# A helical minibinder on a peroxiredoxin surface

The starting design is a 74-residue minibinder that lays two helices against a peroxiredoxin from a Chloroflexota bacterium. All structures and outcomes here come from computation, and none has been confirmed by experiment.

Target sequence: MDRLVVVATSGDPATLAELAATCAAAVRAGTSVRVFFRDESIPSICKPSVARELAPGPVAAPEDLGLSDTSELGPESPVHAALDELSGSGDVRLFACSSSLYIWGVGGADLIPAISGVRGLVAFLAEDVAGAARVLTY

Starting binder: MEEDIYFILEEEIKKLVKFLAILLMQDPKDPNDKFIVKMIIKSLPRDIAFLKKKNGPNDDMVKEVEDVIDRYRR

This is the structural model for those sequences.
């Protein structure tokens, strides 16, 4: 009955880790959770190979810049693991914004398995935000 | 392809503007409805920037949406 709704717009790993921790705490308290990922958060919920191609502009890969160590882009490891665990932890649904996916040039198959589906913003606002017990933005 | 992206964004804009109009006529006091209004107003600039790139600044929908945003921000 009580529903926590979260809108994620940032791709920052620390921000997304905080989102996941907050949602997990809500699930432990018996709250249903709905998360809507849009804008700059989209690369962070894409499969690692896809996310690498979405890096800012036509900037060369790190190895092309003379970097001897490959810097792994972070969303693959702790954020993906946290979202995967969250998605299976209770009444949780993680959605990707359809218009954001189209703007980034990716589809549902490019997303990590933790993402329950793709939804439009209007549907999310009308169906999940309306009547929510609490709404948070990250 | 590109037509699909344009169609999807244009349809999103139409739905957002309609939803916004309904909410503003009701003068919402509920925090969730106020959040919805703010979210629509924040989303529209991204969508119309994309349409401007494809259709130019004189597009009728771009002009209509910019007018709506300006009135709300007043």
């Amino acid at each position: 009955m009580d529903r926590l709704v979260v809108v994620a717009t940032s791709g920052d790993p620390a921000t997304l880790a905080e989102l996941a921790a907050t949602c997990a705490a809500a699930v432990r308290a018996g709250t249903s959770v709905r998360v809507f990922f849009r804008d700059e958060s989209i690369p962070s919920i894409c499969k690692p190979s896809v996310a690498r191609e979405l890096a800012p502009g036509p900037v060369a890969a790190p190895e092309d810049l003379g970097l001897s160590d490959t810097s792994e882009l972070g969303p693959e490891s702790p954020v993906h693991a946290a979202l995967d665990e969250l998605s299976g932890s209770g009444d949780v649904r993680l959605f990707a914004c359809s218009s954001s996916l189209y703007i980034w040039g990716v589809g549902g198959a490019d997303l990590i398995p933790a993402i329950s589906g793709v939804r439009g913003l209007v549907a999310f606002l009308a169906e999940d935000v309306a009547g929510a017990a609490r709404v948070l933005t990250y | 392809m590109e037509e699909d992206i344009y169609f999807i964004l244009e349809e999103e804009i139409k739905k957002l503007v309609k939803f916004l109009a309904i909410l503003l006529m009701q003068d919402p006091k509920d925090p969730n409805d106020k959040f919805i209004v703010k979210m629509i107003i924040k989303s529209l600039p991204r969508d119309i920037a994309f349409l401007k790139k494809k259709n130019g600044p004189n597009d009728d929908m771009v002009k209509e949406v910019e007018d709506v945003i300006d009135r709300y921000r007043r």

Along binder helix 1, I5, I8 and L9 cover target Y102 and I103, while E12 hydrogen-bonds to target S99. Binder K15, L16 and F19 continue across a hydrophobic stretch of the target formed by L121, V122, L125 and A126.

Helix 2 shares that stretch through binder F35, I36 and M39, extending it to target V7, V129 and V135. At one end, binder N32 hydrogen-bonds to the target backbone. At the other, binder S43 and R46 meet a polar patch around target R38 and D39.

Each round alters the incumbent, the best design so far, and is compared with it.

## The polar patch and the scaffold behind it

Round 1 makes L16Y+R46Q, and the predicted effect is strongly negative. In the incumbent, binder L16 rests on target L121 and V122. Binder R46 forms a salt bridge with target D39, hydrogen-bonds to S99 and S100 and lies against I103, despite the like charge of R38 nearby. The variant cannot be placed reliably. Tyrosine may crowd the leucine site and glutamine cannot form a salt bridge, but their effects are not separable.

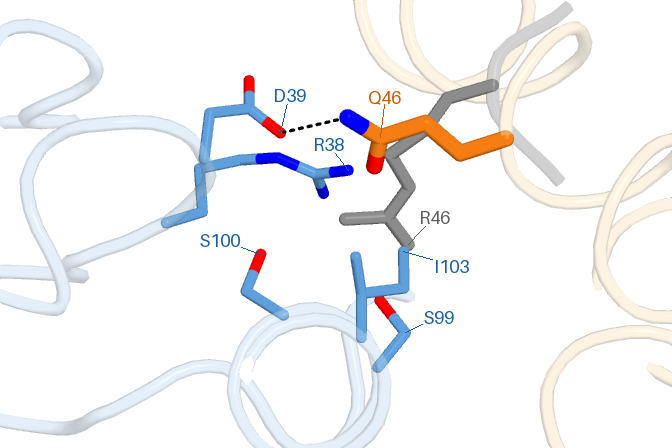
R46Q beside target R38, D39, S99, S100 and I103, with the old side chain gray, the new one orange and target residues blue. The close-ups each come from a single predicted structure, whose polar contacts are dashed; the text counts only contacts that most of the models share.

Round 2 tries R46K alone, which is disfavored by the calculation. Lysine keeps the salt bridge with target D39 but gives up the contacts with S99, S100 and I103, and binder E12 also loses its bond to S99. Positive charge alone seems insufficient. Arginine's broad guanidinium group can donate hydrogen bonds over a wider area than lysine's compact amine.

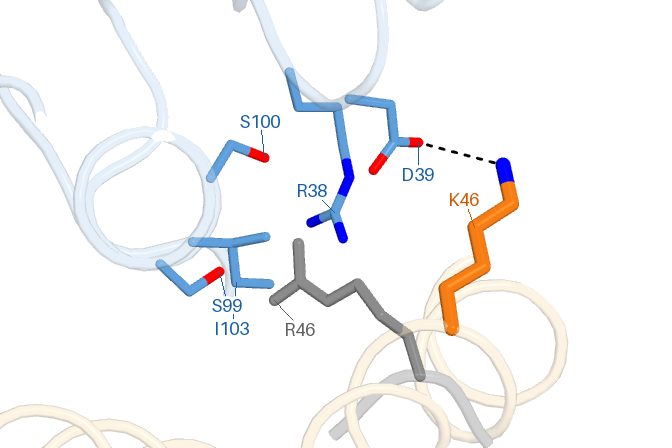
R46K with target R38, D39, S99, S100 and I103.

In round 3, E66K ranks far worse. Binder E66 sits on helix 3 and has no lasting contact with the target, yet the variant has no dependable bound arrangement. The contacts do not explain this, although reversing a charge could disturb the binder's own fold or electrostatic balance.

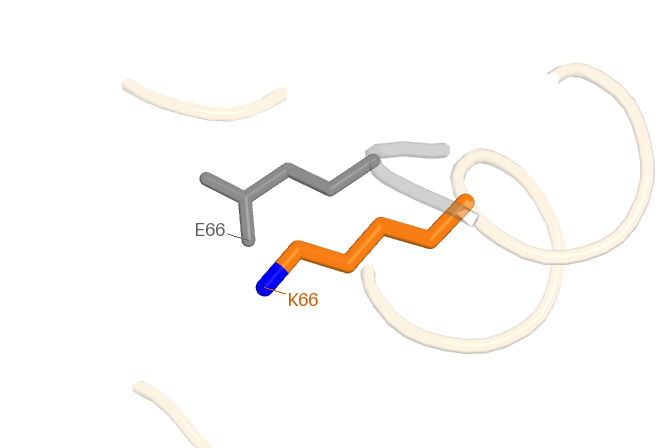
E66K, with no target residue near enough to be drawn.

## Along the hydrophobic stretch

Round 4 combines N32I+R46K and is expected to reduce affinity. Binder N32 hydrogen-bonds to the backbone of target V129 and A132, whereas isoleucine offers only nonpolar contact with V129 and V135. K46 again keeps target D39 and loses the serines, and binder E12 shifts from S99 to the backbone of L121 and V122. Since R46K is unfavorable alone, the role of N32I remains uncertain.

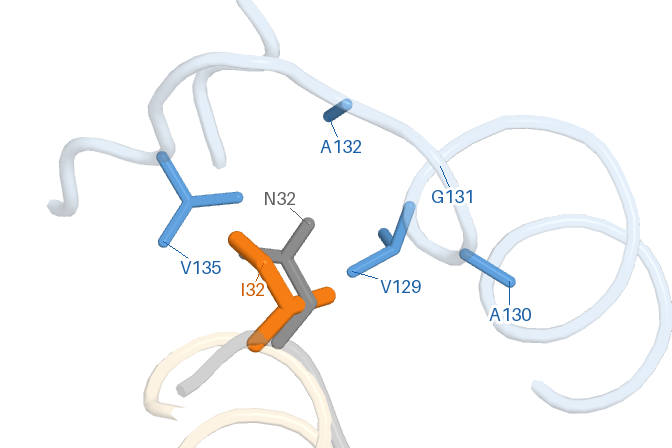
N32I beside target V129, A130, G131, A132 and V135.

With I36F+R46F in round 5, the binder is much less likely to bind, by the model. Binder I36 had nestled against target L125, V129 and A130, where a rigid ring may be too large. Phenylalanine at 46 can supply neither the salt bridge nor the hydrogen bonds of arginine. No reliable complex emerges, and either substitution could be responsible.

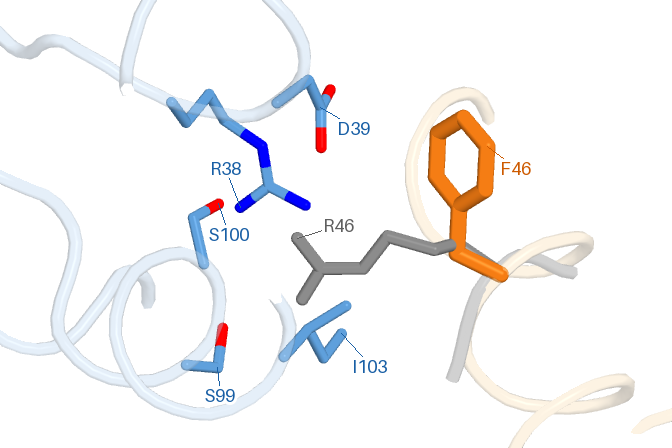
R46F, with the variant laid onto the earlier design's pose, near target R38, D39, S99, S100 and I103.

Round 6 introduces F19I, and the calculation strongly disfavors it. Binder F19 covers target L125 and A126, and with isoleucine there the binder's placement becomes uncertain. Both residues are hydrophobic, so shape is the likely difference: a shorter, branched side chain may not span the surface that the flat ring covers.

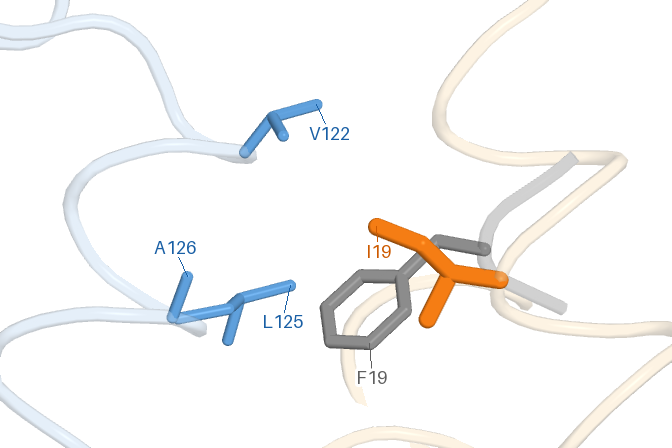
F19I with target V122, L125 and A126.

## Around target R38 and I103

Round 7 makes S43T, which is expected to enhance affinity greatly. Binder S43 hydrogen-bonds to target R38. Threonine preserves that bond and also fits against R38 and L121, while binder I5 gains contact with target I103. The added methyl group plausibly fills a small gap where polar and hydrophobic surfaces meet. S43T is carried forward in the new incumbent.

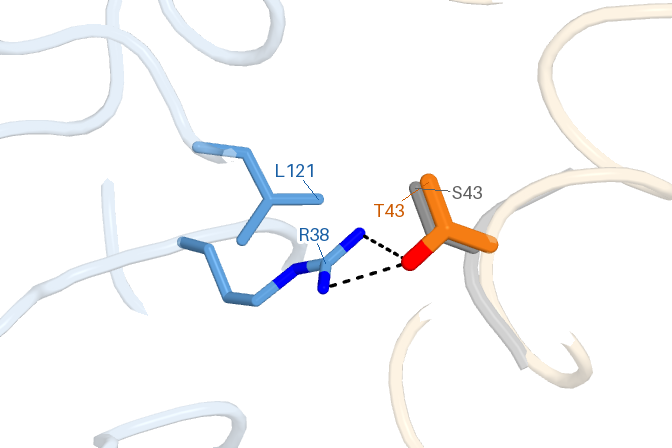
S43T beside target R38 and L121.

In round 8, I5N ranks worse. Binder I5 lies against target Y102 and I103, but asparagine holds on to neither. Binder I8 also leaves Y102, E12 loses S99 and F19 loses L125. New contacts, including binder L9 with target Y102 and a salt bridge from binder R46 to target E40, do not compensate. A nonpolar residue here appears to help seat helix 1.

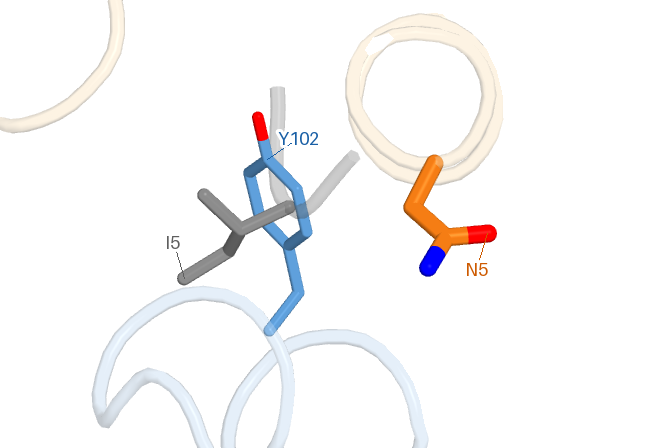
I5N near target Y102, with the old binder laid onto the new pose.

Round 9 pairs I8Q+R46H, with a strongly negative predicted effect. Glutamine puts a polar group where binder I8 met the ring of target Y102. Histidine is shorter than arginine and mostly neutral, so it is unlikely to reproduce the links to target D39, S99 and S100. The complex is too uncertain to interpret, and neither substitution can be singled out.

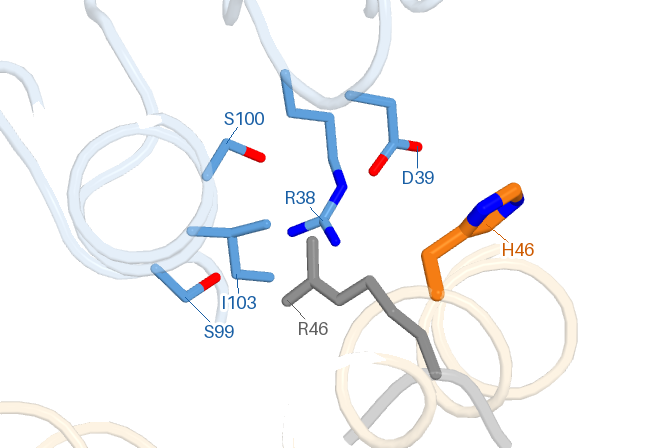
R46H with target R38, D39, S99, S100 and I103.

The L9N+I36V variant of round 10 is far less likely to bind, by the model, and finds no well-defined position. Asparagine replaces the leucine that contacts target I103, and valine shortens the side chain facing target L125, V129 and A130. Thinning the nonpolar contact on both helices may be too much, though the individual costs are unknown.

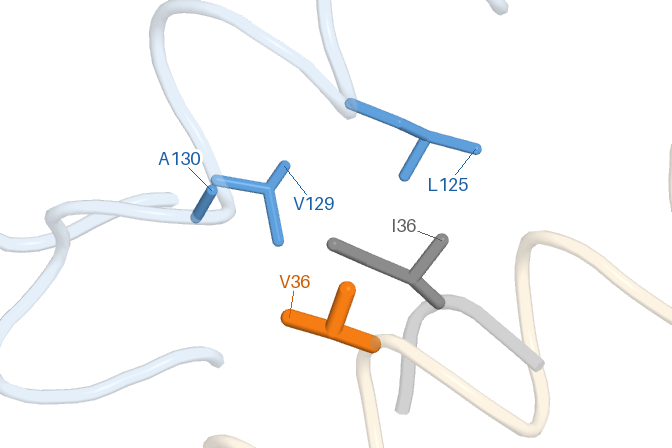
I36V beside target L125, V129 and A130.

Round 11 tests T43A, which the calculation disfavors. Alanine loses the hydrogen bond to target R38 and only grazes R38 and L121. Binder E12 loses S99, I5 loses I103 and I36 loses A130, although a few contacts form elsewhere. Threonine thus ranks above both serine and alanine, suggesting that the site rewards its extra bulk and not simply a hydroxyl group.

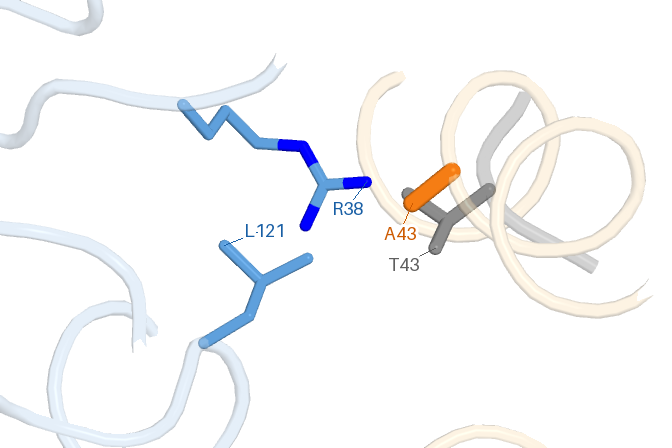
T43A with target R38 and L121.

## The middle of helix 1

In round 12, E12G is expected to reduce affinity sharply. Glycine removes the side chain that hydrogen-bonds to target S99, and no trustworthy complex results. Other variants lose that bond at smaller cost, so the flexibility of glycine, which tends to destabilize helices, may contribute.

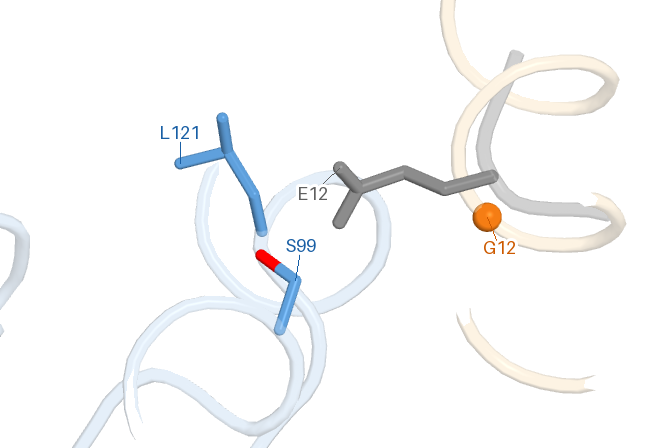
E12G near target S99 and L121.

Round 13 makes E12A+L16F and ranks far worse, with the binding geometry again unresolved. Alanine suits a helix but cannot replace the bond to target S99, while phenylalanine enlarges the residue facing target L121 and V122. Both aromatic replacements of binder L16 fare poorly, which is consistent with crowding, but neither is tested alone.

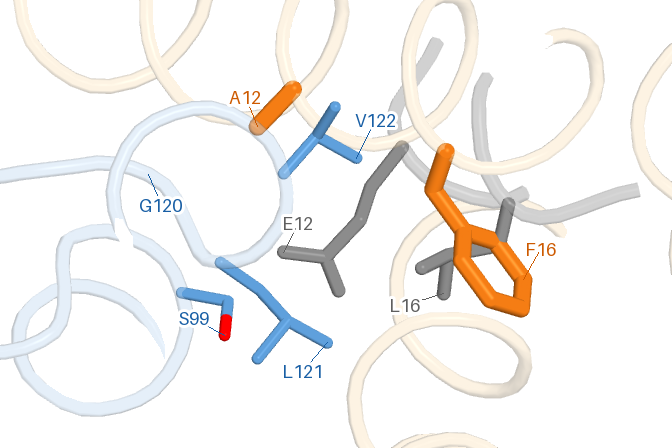
E12A+L16F beside target S99, G120, L121 and V122.

## The face and flank of helix 2

Round 14 brings I36T+M39Q, and the predicted effect is positive. Binder M39 had touched target V7 and L125. Glutamine keeps L125, lets go of V7 and adds a hydrogen bond to target R38. Threonine at 36 retains L125 but not V129 or A130, and binder T43 loses its nonpolar contact with R38 while keeping the hydrogen bond.

Glutamine may suit this boundary because its methylene groups can lie on a leucine while its amide accepts a bond from arginine. The gain nevertheless belongs to the pair, and both substitutions join S43T in the incumbent.

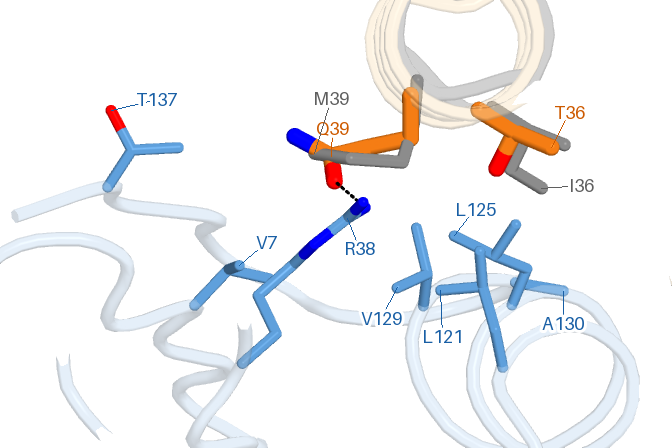
I36T+M39Q with target V7, R38, L121, L125, V129, A130 and T137.

Round 15 tries D47Y, leaving the binder less likely to bind, by the model. Binder D47 makes no persistent target contact, whereas tyrosine reaches target S99 and I103. Binder R46 moves clear of target R38 and gains a salt bridge with E40, but binder E12 loses S99 and K15 loses V122. The ring may intrude on a well-occupied site, or the lost negative charge may have helped offset the nearby arginines.

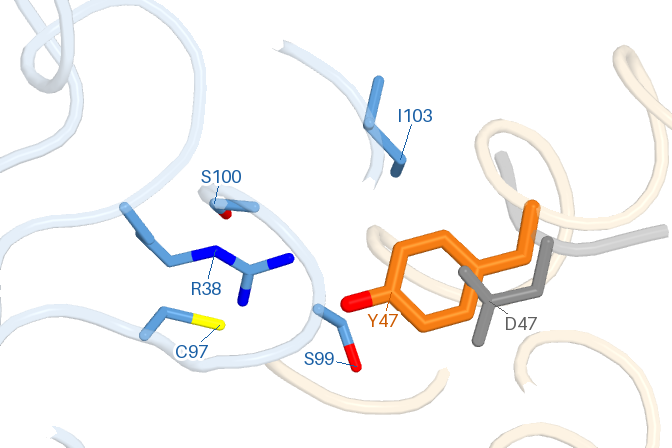
D47Y near target R38, C97, S99, S100 and I103.

In round 16, R46K+D47Y ranks worse. Y47 again lies on target S99 and I103, and binder T43 regains nonpolar contact with R38. K46 keeps the salt bridge to target D39 and stays near the like charge of R38, but lacks arginine's contacts with S99, S100 and I103. Each substitution is unfavorable alone, and combining them brings no rescue.

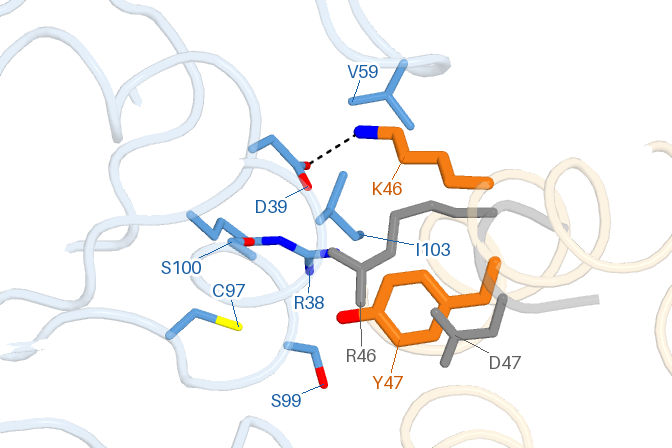
R46K+D47Y with target R38, D39, V59, C97, S99, S100 and I103.

Round 17 makes P45I, and the predicted effect is neutral. Neither residue engages the target consistently. Binder K42 gains contact with target R38, while K15 loses V122 and N32 loses nonpolar contact with V129. Removing a proline might be expected to help a helix, but no benefit appears and the incumbent stays.

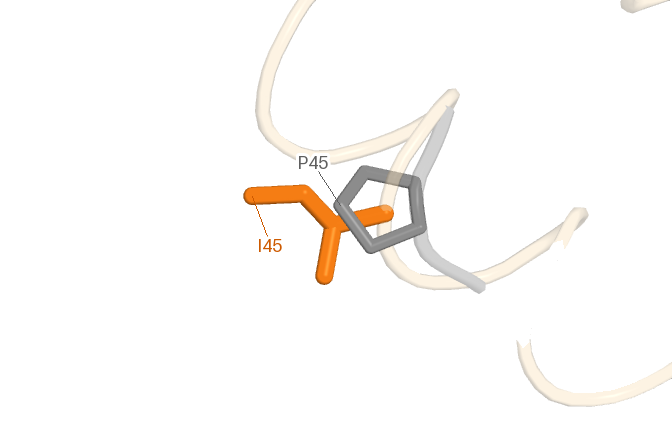
P45I, with no target residue close enough to be drawn.

## What the target wants from a binder

The best design overall carries I36T+M39Q+S43T. It ranks far better than the start, and its interface is predicted with confidence.

Final binder: MEEDIYFILEEEIKKLVKFLAILLMQDPKDPNDKFTVKQIIKTLPRDIAFLKKKNGPNDDMVKEVEDVIDRYRR

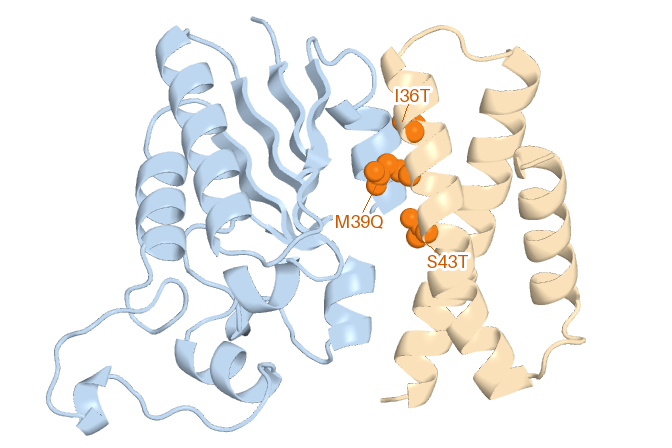
The whole final complex, with the target pale blue, the binder pale orange and the side chains that differ from the start as orange spheres.

The predictions favor nonpolar cover for the target's hydrophobic surfaces. Binder I5, I8 and L9, joined by F50, shield target Y102 and I103. Binder L16 meets target V122, the ring of F19 spans L125 and A126, and F35 contacts V7, V129 and V135. Of these, only I5 and F19 are supported by single substitutions.

At the polar patch, the predictions favor side chains that combine hydrogen bonding with close fit. Threonine at binder 43 engages target R38 and L121, and glutamine at 39, accompanied by threonine at 36, engages R38 and L125. Arginine at 46 links target D39, S99 and S100. Binder E12 also bonds to S99, and N32 holds the target backbone at the opposite edge.

The calculation argues against a polar amide at binder 5, glycine at 12, isoleucine at 19, lysine at 46, tyrosine at 47 and charge reversal at 66. Aromatic rings at 16 and 36 are suspect, though seen only in combinations. On this surface, the model rewards modest changes that serve target R38 and its nonpolar neighbors while leaving the contacts around S99 intact.